Q: How can a binder grip a surface where oily leucines, prolines and a phenylalanine lie among acidic groups that are costly to strip of water? That is the problem on this glyoxalase/fosfomycin resistance/dioxygenase domain-containing protein from Actinomycetes, and the binder is a nanobody.

The target sequence is: MSLDLIVVYTSRLDACHEFYASLGLTLVRERHGSGPEHYAATLADGTVVELYPARPDRLTGYLRLGLVLAADSPLPRGRHLLTDPDGRSVDVRVG

The starting nanobody is: QVQLVESGGGLVQPGGSLRLSCAASGINILVSRVGWYRQAPGKQRELVARSILALPPKYADSVKGRFTISRDNDKSTVYLQMNSLKPEDTAVYYCNIVDFGVLRGGPQDSWGQGTQVTVSS

Modelled complex:
């Protein structure tokens, strides 16, 4: 079993895009059919992460993510516990 | 307790230079978005420059090539180098920091009180 897709629904799409892009995610603008524009990134293991606009009743809400970053990250080696624009915990390990 | 203190504003002639500083206490600027905004009388506050981790700095079109944002993480200080100043750069300049290392209540958005920059002959 492997993770294929995570969709993070947010009312703060531009802020989340900037935050996750700053960590090194290559977020590509996409649109599927008549749906809204959103962002997608494919992780090194093939997992797709999407940032998707949503109304308040469709927000993903609290979520904790663990991300392992390459050693060439601008962050020092080690662990960094961050909070994304929507208040989600993002546990980052570098190296 | 979070405090942002801007300095380095003043009166300068067109074509001159200023360097603004923003000393941040109680904030880990290593894991922050740091930025400068400005507001001229009767106008809305506008982005001048900002910097976040791996992304290239973002600048307002009106200041590209003339202004440079930088930071010294060890001193918790953010800078704005302003060159080739024009009268239209006259404004109150504000330091803004969003600290993504704050775990309770979401990222903390902090603002300084501002420093006046006046470009006039």
């Amino acid at each position: 079993m492997s993770l294929d897709l995570i969709v993070v629904y947010t009312s703060r799409l531009d802020a989340c895009h900037e935050f996750y892009a700053s960590l090194g995610l290559t977020l590509v603008r996409e649109r599927h059919g008549s749906g809204p524009e959103h962002y997608a990134a494919t992780l090194a293991d093939g997992t797709v992460v999407e940032l998707y606009p949503a109304r308040p009743d469709r927000l993903t809400g609290y979520l904790r993510l663990g991300l392992v970053l390459a050693a060439d990250s601008p962050l020092p080696r080690g662990r960094h516990l961050l909070t994304d624009p929507d208040g989600r915990s993002v546990d980052v390990r570098v190296g | 307790q979070v405090q942002l203190v801007e300095s380095g504003g003043g009166l300068v002639q067109p074509g001159g230079s200023l360097r603004l500083s923003c000393a941040a206490s109680g904030i880990n600027i290593l894991v922050s978005r740091v930025g400068w905004y400005r507001q001229a009388p009767g106008k809305q506050r506008e982005l001048v420059a900002r910097s976040i981790l791996a992304l290239p700095p973002k600048y307002a079109d009106s200041v590209k090539g003339r202004f440079t944002i930088s930071r010294d993480n060890d001193k918790s200080t953010v800078y704005l180098q302003m060159n080739s100043l024009k009268p239209e750069d006259t404004a109150v300049y504000y330091c803004n920091i969003v600290d993504f290392g704050v775990l309770r209540g979401g990222p903390q958005d902090s603002w300084g009180q501002g420093t006046q920059v006046t470009v006039s002959s």

A: All structures and binding outcomes here are computational predictions, presumably reasonable guesses but not measured results. Numbering runs sequentially along each chain, without an antibody scheme.

The target offers a helix carrying Glu18, Phe19, Ala21 and Ser22, a loop with Pro74, Leu75 and Pro76, and a strand running from Leu81 through Asp84 into a turn at Pro85 and Asp86. Of the nanobody's three binding loops, CDR2 lies mainly along the helix, CDR3 follows the strand, and CDR1 reaches all three regions. Each variant is compared with the parent, meaning the best design so far.

Q: What does Leu53Ile do in the nanobody's CDR2?

A: It ranks lower than the parent. Leu53 rests against the target's Ser22 and Leu75, while the isoleucine variant has no reliable placement. The two side chains are equally large and similarly oily, so shape is the likely issue: isoleucine branches next to the backbone and may fit less well between helix and loop.

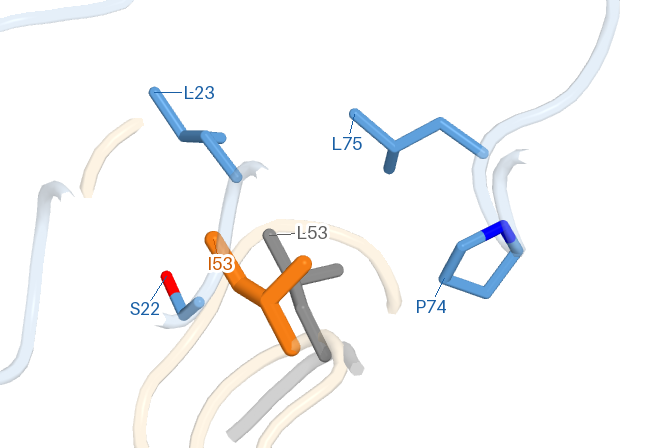
Leu53Ile near Ser22, Leu23, Pro74 and Leu75, with the old side chain gray, the new one orange and target residues blue. Only one of the repeated predictions is pictured each time, with dashes for its possible hydrogen bonds; the text counts only contacts that most of the models share.

Q: And Arg33Phe, in CDR1?

A: Predicted binding is much weaker. Arg33 forms a salt bridge, a pairing of opposite charges, with the target's Glu18. With phenylalanine the model cannot settle on a complex. A plausible reading is that the ring crowds the carboxylate while offering it neither charge nor hydrogen bonds.

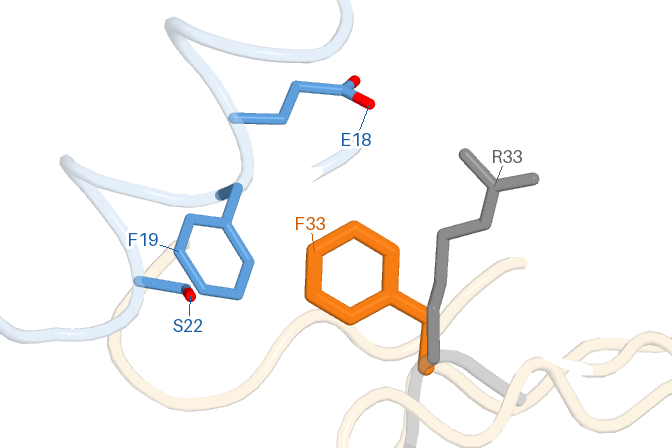
Arg33Phe beside the target's Glu18, Phe19 and Ser22.

Q: How does Phe100Asn fare in CDR3?

A: The calculation strongly disfavors it. Phe100 lays its ring against the target's Phe19 and Pro85, and its backbone hydrogen-bonds to the backbone of Thr83. The variant's position is uncertain, but a small polar amide is presumably a poor cover for those two nonpolar rings.

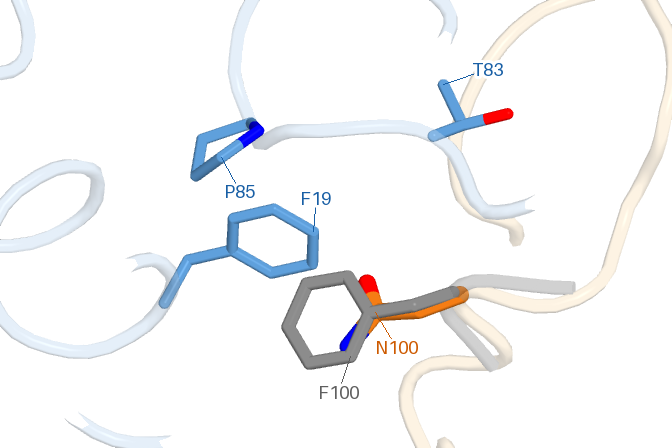
Phe100Asn with the target's Phe19, Thr83 and Pro85.

Q: What about Leu30Gly, in CDR1?

A: This variant is less likely to bind, by the model. Leu30 covers Leu75 and Pro76 in the target's loop, and no dependable arrangement emerges without it. Glycine removes that hydrophobic cover and frees the backbone, and either effect could contribute.

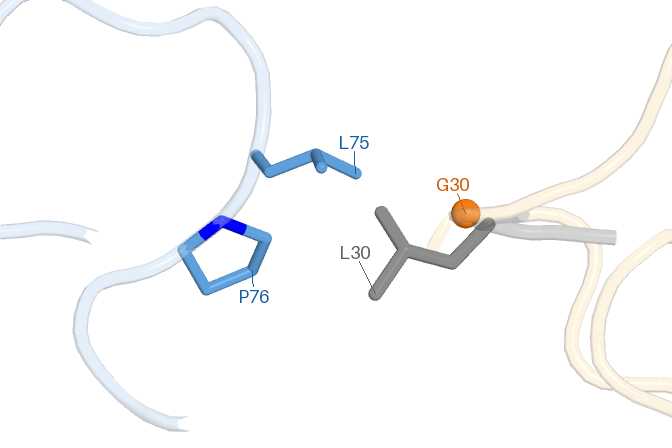
Leu30Gly next to the target's Leu75 and Pro76.

Q: What follows from Ile52Lys in CDR2?

A: It ranks far lower. Ile52 lies against the target's Glu18 and Ser22, and the lysine variant fails to dock convincingly. A positive charge near glutamate may look attractive, but the nanobody's Arg33 and Arg50 already pair with Glu18. Lysine probably crowds like charges together in a spot better suited to a nonpolar group.

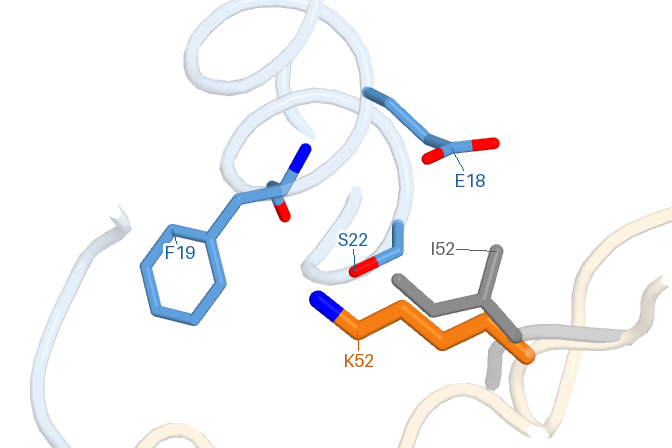
Ile52Lys laid onto the parent's pose, with the target's Glu18, Phe19 and Ser22.

Q: How does the model treat Phe100Leu?

A: As much less likely to bind. It finds no trustworthy pose to replace the one in which the nanobody's ring meets the target's Phe19 and Pro85. Leucine is hydrophobic too, which suggests that this position also needs the reach or flat face of an aromatic side chain.

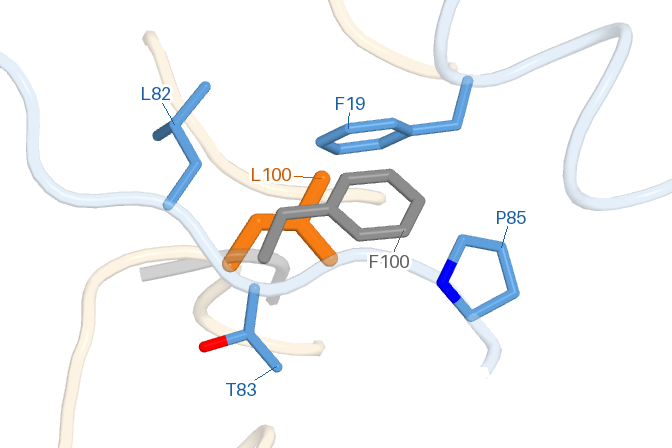
Phe100Leu among the target's Phe19, Leu82, Thr83 and Pro85.

Q: And Phe100Gly?

A: Predicted binding falls sharply, and the complex is again poorly defined. Glycine could in principle keep the backbone hydrogen bond to the target's Thr83, but it has no side chain to offer Phe19 or Pro85. That bond alone seems insufficient to hold CDR3 in place.

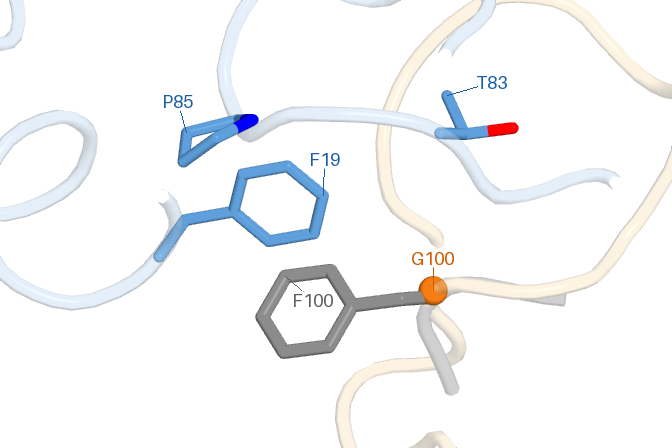
Phe100Gly near the target's Phe19, Thr83 and Pro85.

Q: What happens with Ile52Phe?

A: Predicted binding is stronger, and this variant becomes the parent. Phenylalanine keeps isoleucine's contacts with the target's Glu18 and Ser22 and also reaches Phe19. The larger ring probably buries more of the helix without adding a charge. The target's Phe19 now has aromatic partners from both CDR2 and CDR3.

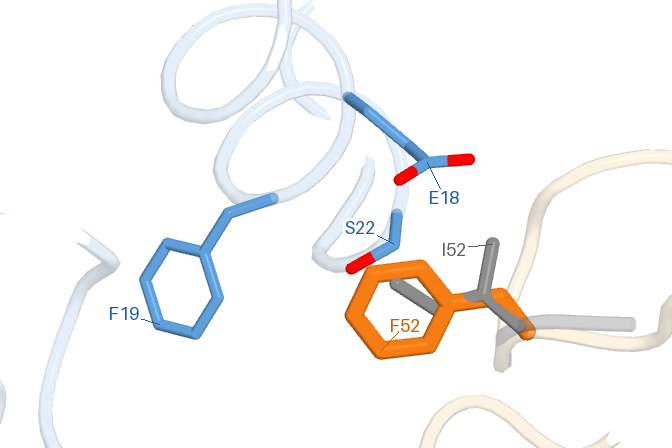
Ile52Phe with the target's Glu18, Phe19 and Ser22.

Q: With Phe52 in place, what does Phe100Asn do?

A: It ranks far below the new parent. This time there is a pose to inspect: Asn100 still touches the target's Phe19 and keeps the backbone hydrogen bond to Thr83, but loses Pro85. That supports the inference that the ring matters because it spans both nonpolar residues, a job that Phe52 does not take over.

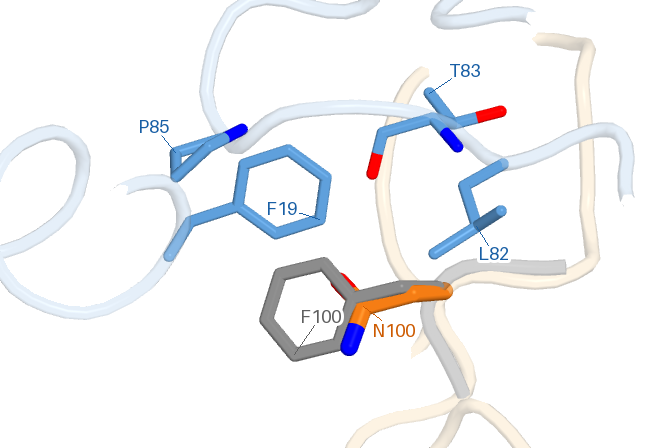
Phe100Asn alongside the target's Phe19, Leu82, Thr83 and Pro85.

Q: What is the effect of Arg50Gly, in CDR2?

A: The ranking is about the same, so the parent keeps Arg50. The arginine's salt bridge to the target's Glu18 disappears and glycine makes no lasting contact, but the nanobody's Lys58 now pairs with Glu18. This replacement may explain the tolerance, since the carboxylate still has Arg33 and another positive neighbor.

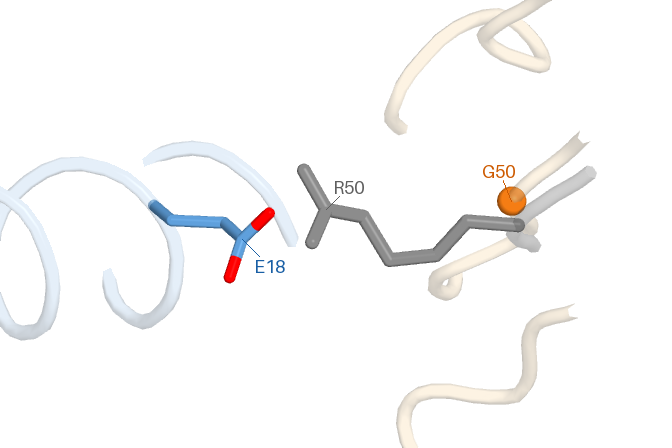
Arg50Gly and the target's Glu18.

Q: How about Phe100Lys?

A: It is heavily disfavored by the calculation, which cannot place the variant with any assurance. Lysine is long, but its thin, flexible chain is unlikely to cover the target's Phe19 and Pro85 as the ring does. Its charged tip would also be costly to bury there.

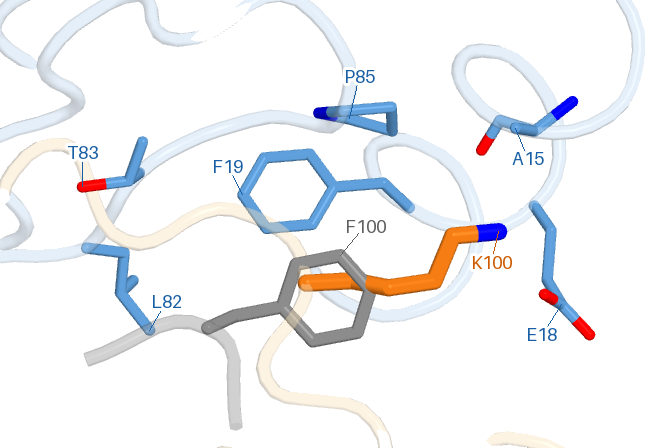
Phe100Lys laid onto the parent's pose, with the target's Ala15, Glu18, Phe19, Leu82, Thr83 and Pro85.

Q: Farther along CDR3, what does Leu103Phe do?

A: Predicted binding is essentially unchanged, and the substitution is not kept. Leu103 touches the target's Leu81, while phenylalanine touches Leu82 as well. The wider contact brings no evident benefit, perhaps because this position lies at the margin of the interface.

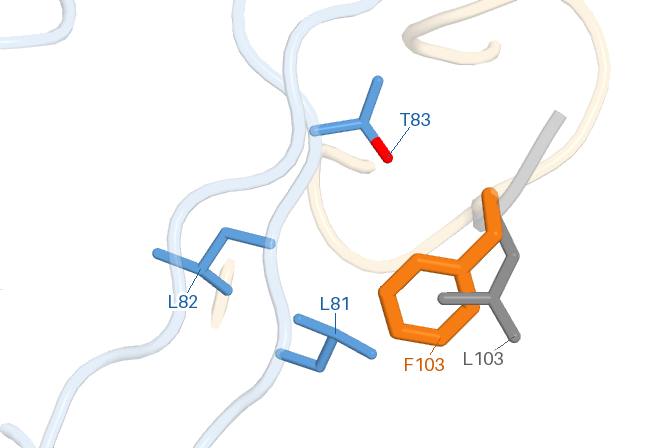
Leu103Phe by the target's Leu81, Leu82 and Thr83.

Q: Where does Phe100Ser rank?

A: Far lower than the parent, with no well-defined complex. Serine is short and polar, so it presumably leaves the target's Phe19 and Pro85 without the cover that the phenyl ring supplies. This fits the other replacements at this position, none of which has a broad, flat surface.

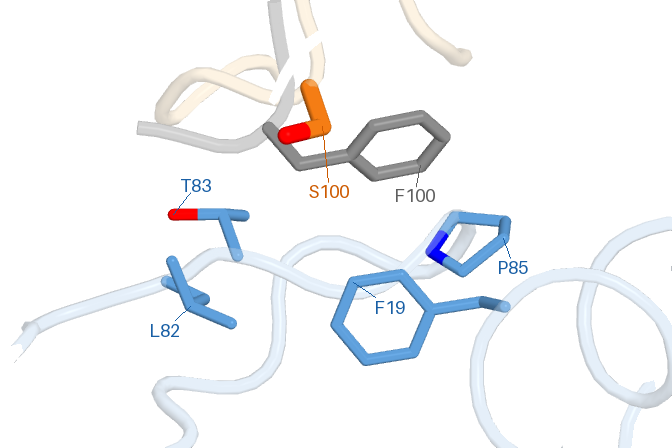
Phe100Ser with the target's Phe19, Leu82, Thr83 and Pro85.

Q: And Leu103Lys?

A: The calculation has no real preference, so the parent stands. Lysine leans on the target's Leu81 just as leucine does. Its hydrocarbon stem can probably make that contact while the charged end stays in water, as would be expected at an exposed position.

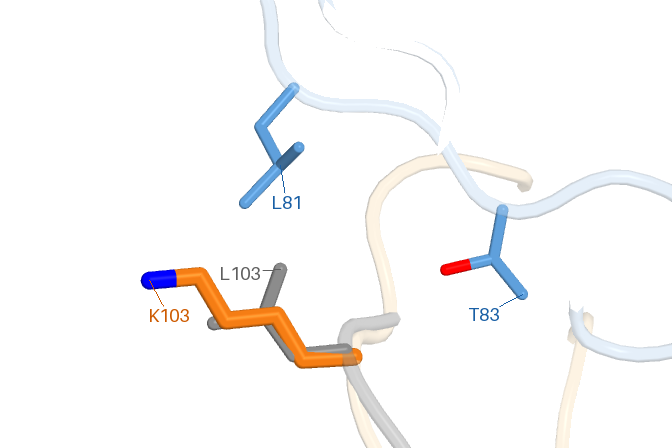
Leu103Lys near the target's Leu81 and Thr83.

Q: What comes of Leu55Glu in CDR2?

A: The variant is far less likely to bind, by the model. Leu55 sits against Ala21 and Ser22 on the target's helix, whereas the glutamate variant has no convincing binding arrangement. The substitution trades a nonpolar contact for a water-seeking carboxylate, and the target's nearby Glu18 may repel it.

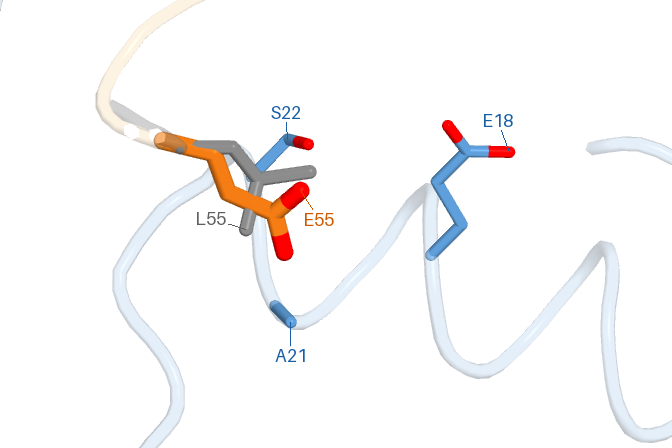
Leu55Glu beside the target's Glu18, Ala21 and Ser22.

Q: What does Leu103Tyr change?

A: It ranks about level with the parent and is not carried forward. Tyrosine leaves the target's Leu81 and only grazes Thr83. The nanobody's Val102 picks up Leu81 and Leu82 but loses its backbone hydrogen bond to Thr83, and its Pro107 loses touch with the target's Pro85. These gains and losses may roughly cancel, suggesting that this part of CDR3 can sit in more than one way.

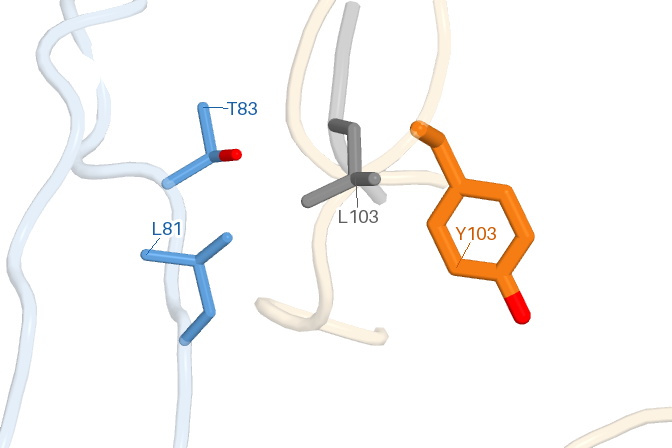
Leu103Tyr with the target's Leu81 and Thr83.

Q: What about Gly106Leu, also in CDR3?

A: The calculation favors it, and it joins Phe52 in the parent. Gly106 only brushes the target's Thr83 and Gly87, whereas leucine rests against Asp86 in the turn. The nanobody's Val102 also settles against Thr83, while Leu103 comes away from Leu81.

Leucine cannot pair with aspartate's charge, so the gain probably comes from a closer fit or from restraining a flexible loop. The contacts do not distinguish between these explanations.

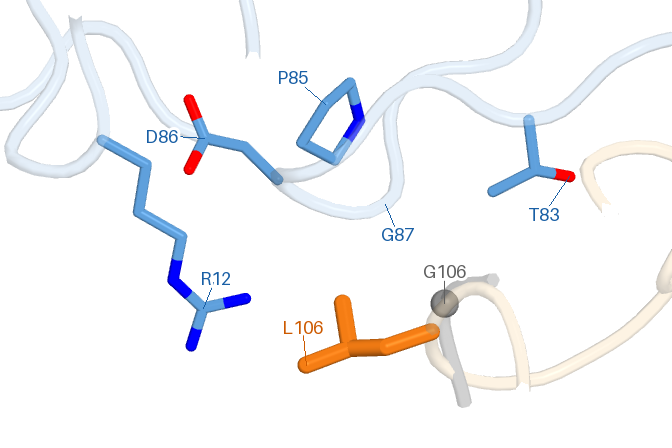
Gly106Leu among the target's Arg12, Thr83, Pro85, Asp86 and Gly87.

Q: How does Gly101Ser compare with that parent?

A: Predicted binding is weaker, so glycine stays. Gly101 skims the target's Leu81, and serine makes only faint contact with Leu81 and Leu82. Meanwhile, the nanobody's Val102 loses its snug fit against Thr83, though its hydrogen bond remains. Even a small side chain may disturb a backbone shape that glycine adopts easily.

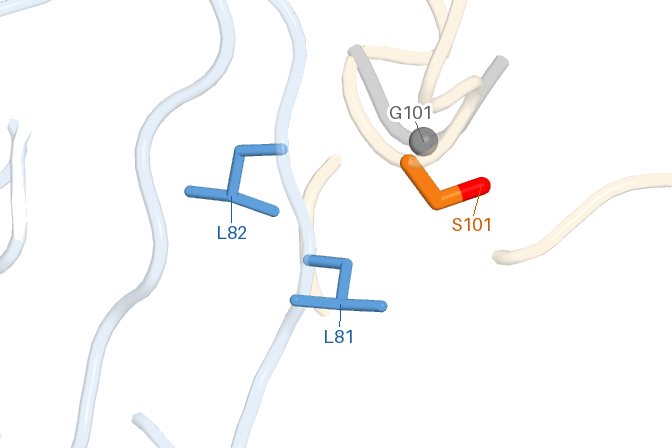
Gly101Ser next to the target's Leu81 and Leu82.

Q: And Leu53Pro, in CDR2?

A: It ranks much lower. In this parent, Leu53 nestles among the target's Ser22, Pro74 and Leu75, and with proline the model loses any clear pose. Proline has less reach and constrains the backbone, which could also upset the hydrogen bond from the nanobody's Ala54 to Ser22. Like the isoleucine result, this suggests that leucine's particular shape suits the site.

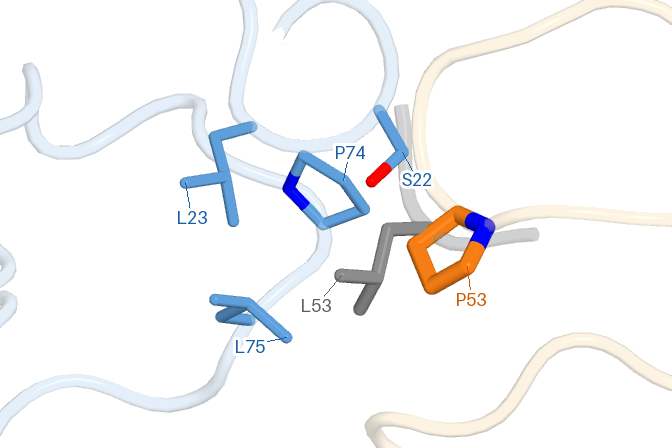
Leu53Pro with the target's Ser22, Leu23, Pro74 and Leu75.

Q: Which design is the best overall?

A: The one carrying Ile52Phe and Gly106Leu. It ranks far higher than the starting nanobody, although the model is only moderately confident in its interface.

Its sequence is: QVQLVESGGGLVQPGGSLRLSCAASGINILVSRVGWYRQAPGKQRELVARSFLALPPKYADSVKGRFTISRDNDKSTVYLQMNSLKPEDTAVYYCNIVDFGVLRGLPQDSWGQGTQVTVSS

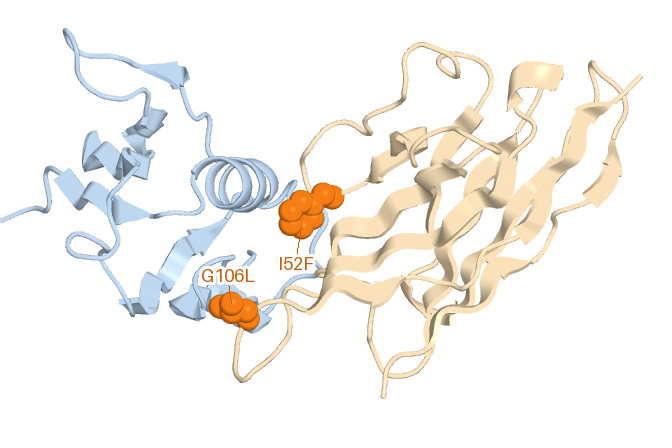
The whole final complex, with the target pale blue, the nanobody pale orange and the side chains that differ from the start as orange spheres.

Q: What does this target want from a binder?

A: The predictions favor aromatic cover around the target's Phe19. Phe100 of the nanobody spans Phe19 and Pro85 while its backbone bonds to Thr83, and Phe52 meets Phe19 from along the helix. Leucines at binder positions 30, 53 and 55 extend the nonpolar contact over the target's Pro74 to Pro76 loop and the helix at Ala21 and Ser22.

The target's Glu18 appears to want positive partners. Arg33 is favored over an aromatic replacement, while Arg50 seems dispensable when Lys58 can stand in. In CDR3, the calculation prefers glycine at 101 and leucine at 106, and accepts nonpolar, aromatic or positive side chains at 103.

The predictions argue against replacing the ring at binder position 100 with a small, polar, charged or aliphatic residue. They also disfavor lysine at 52, glutamate at 55, glycine at 30, serine at 101, and isoleucine or proline at 53.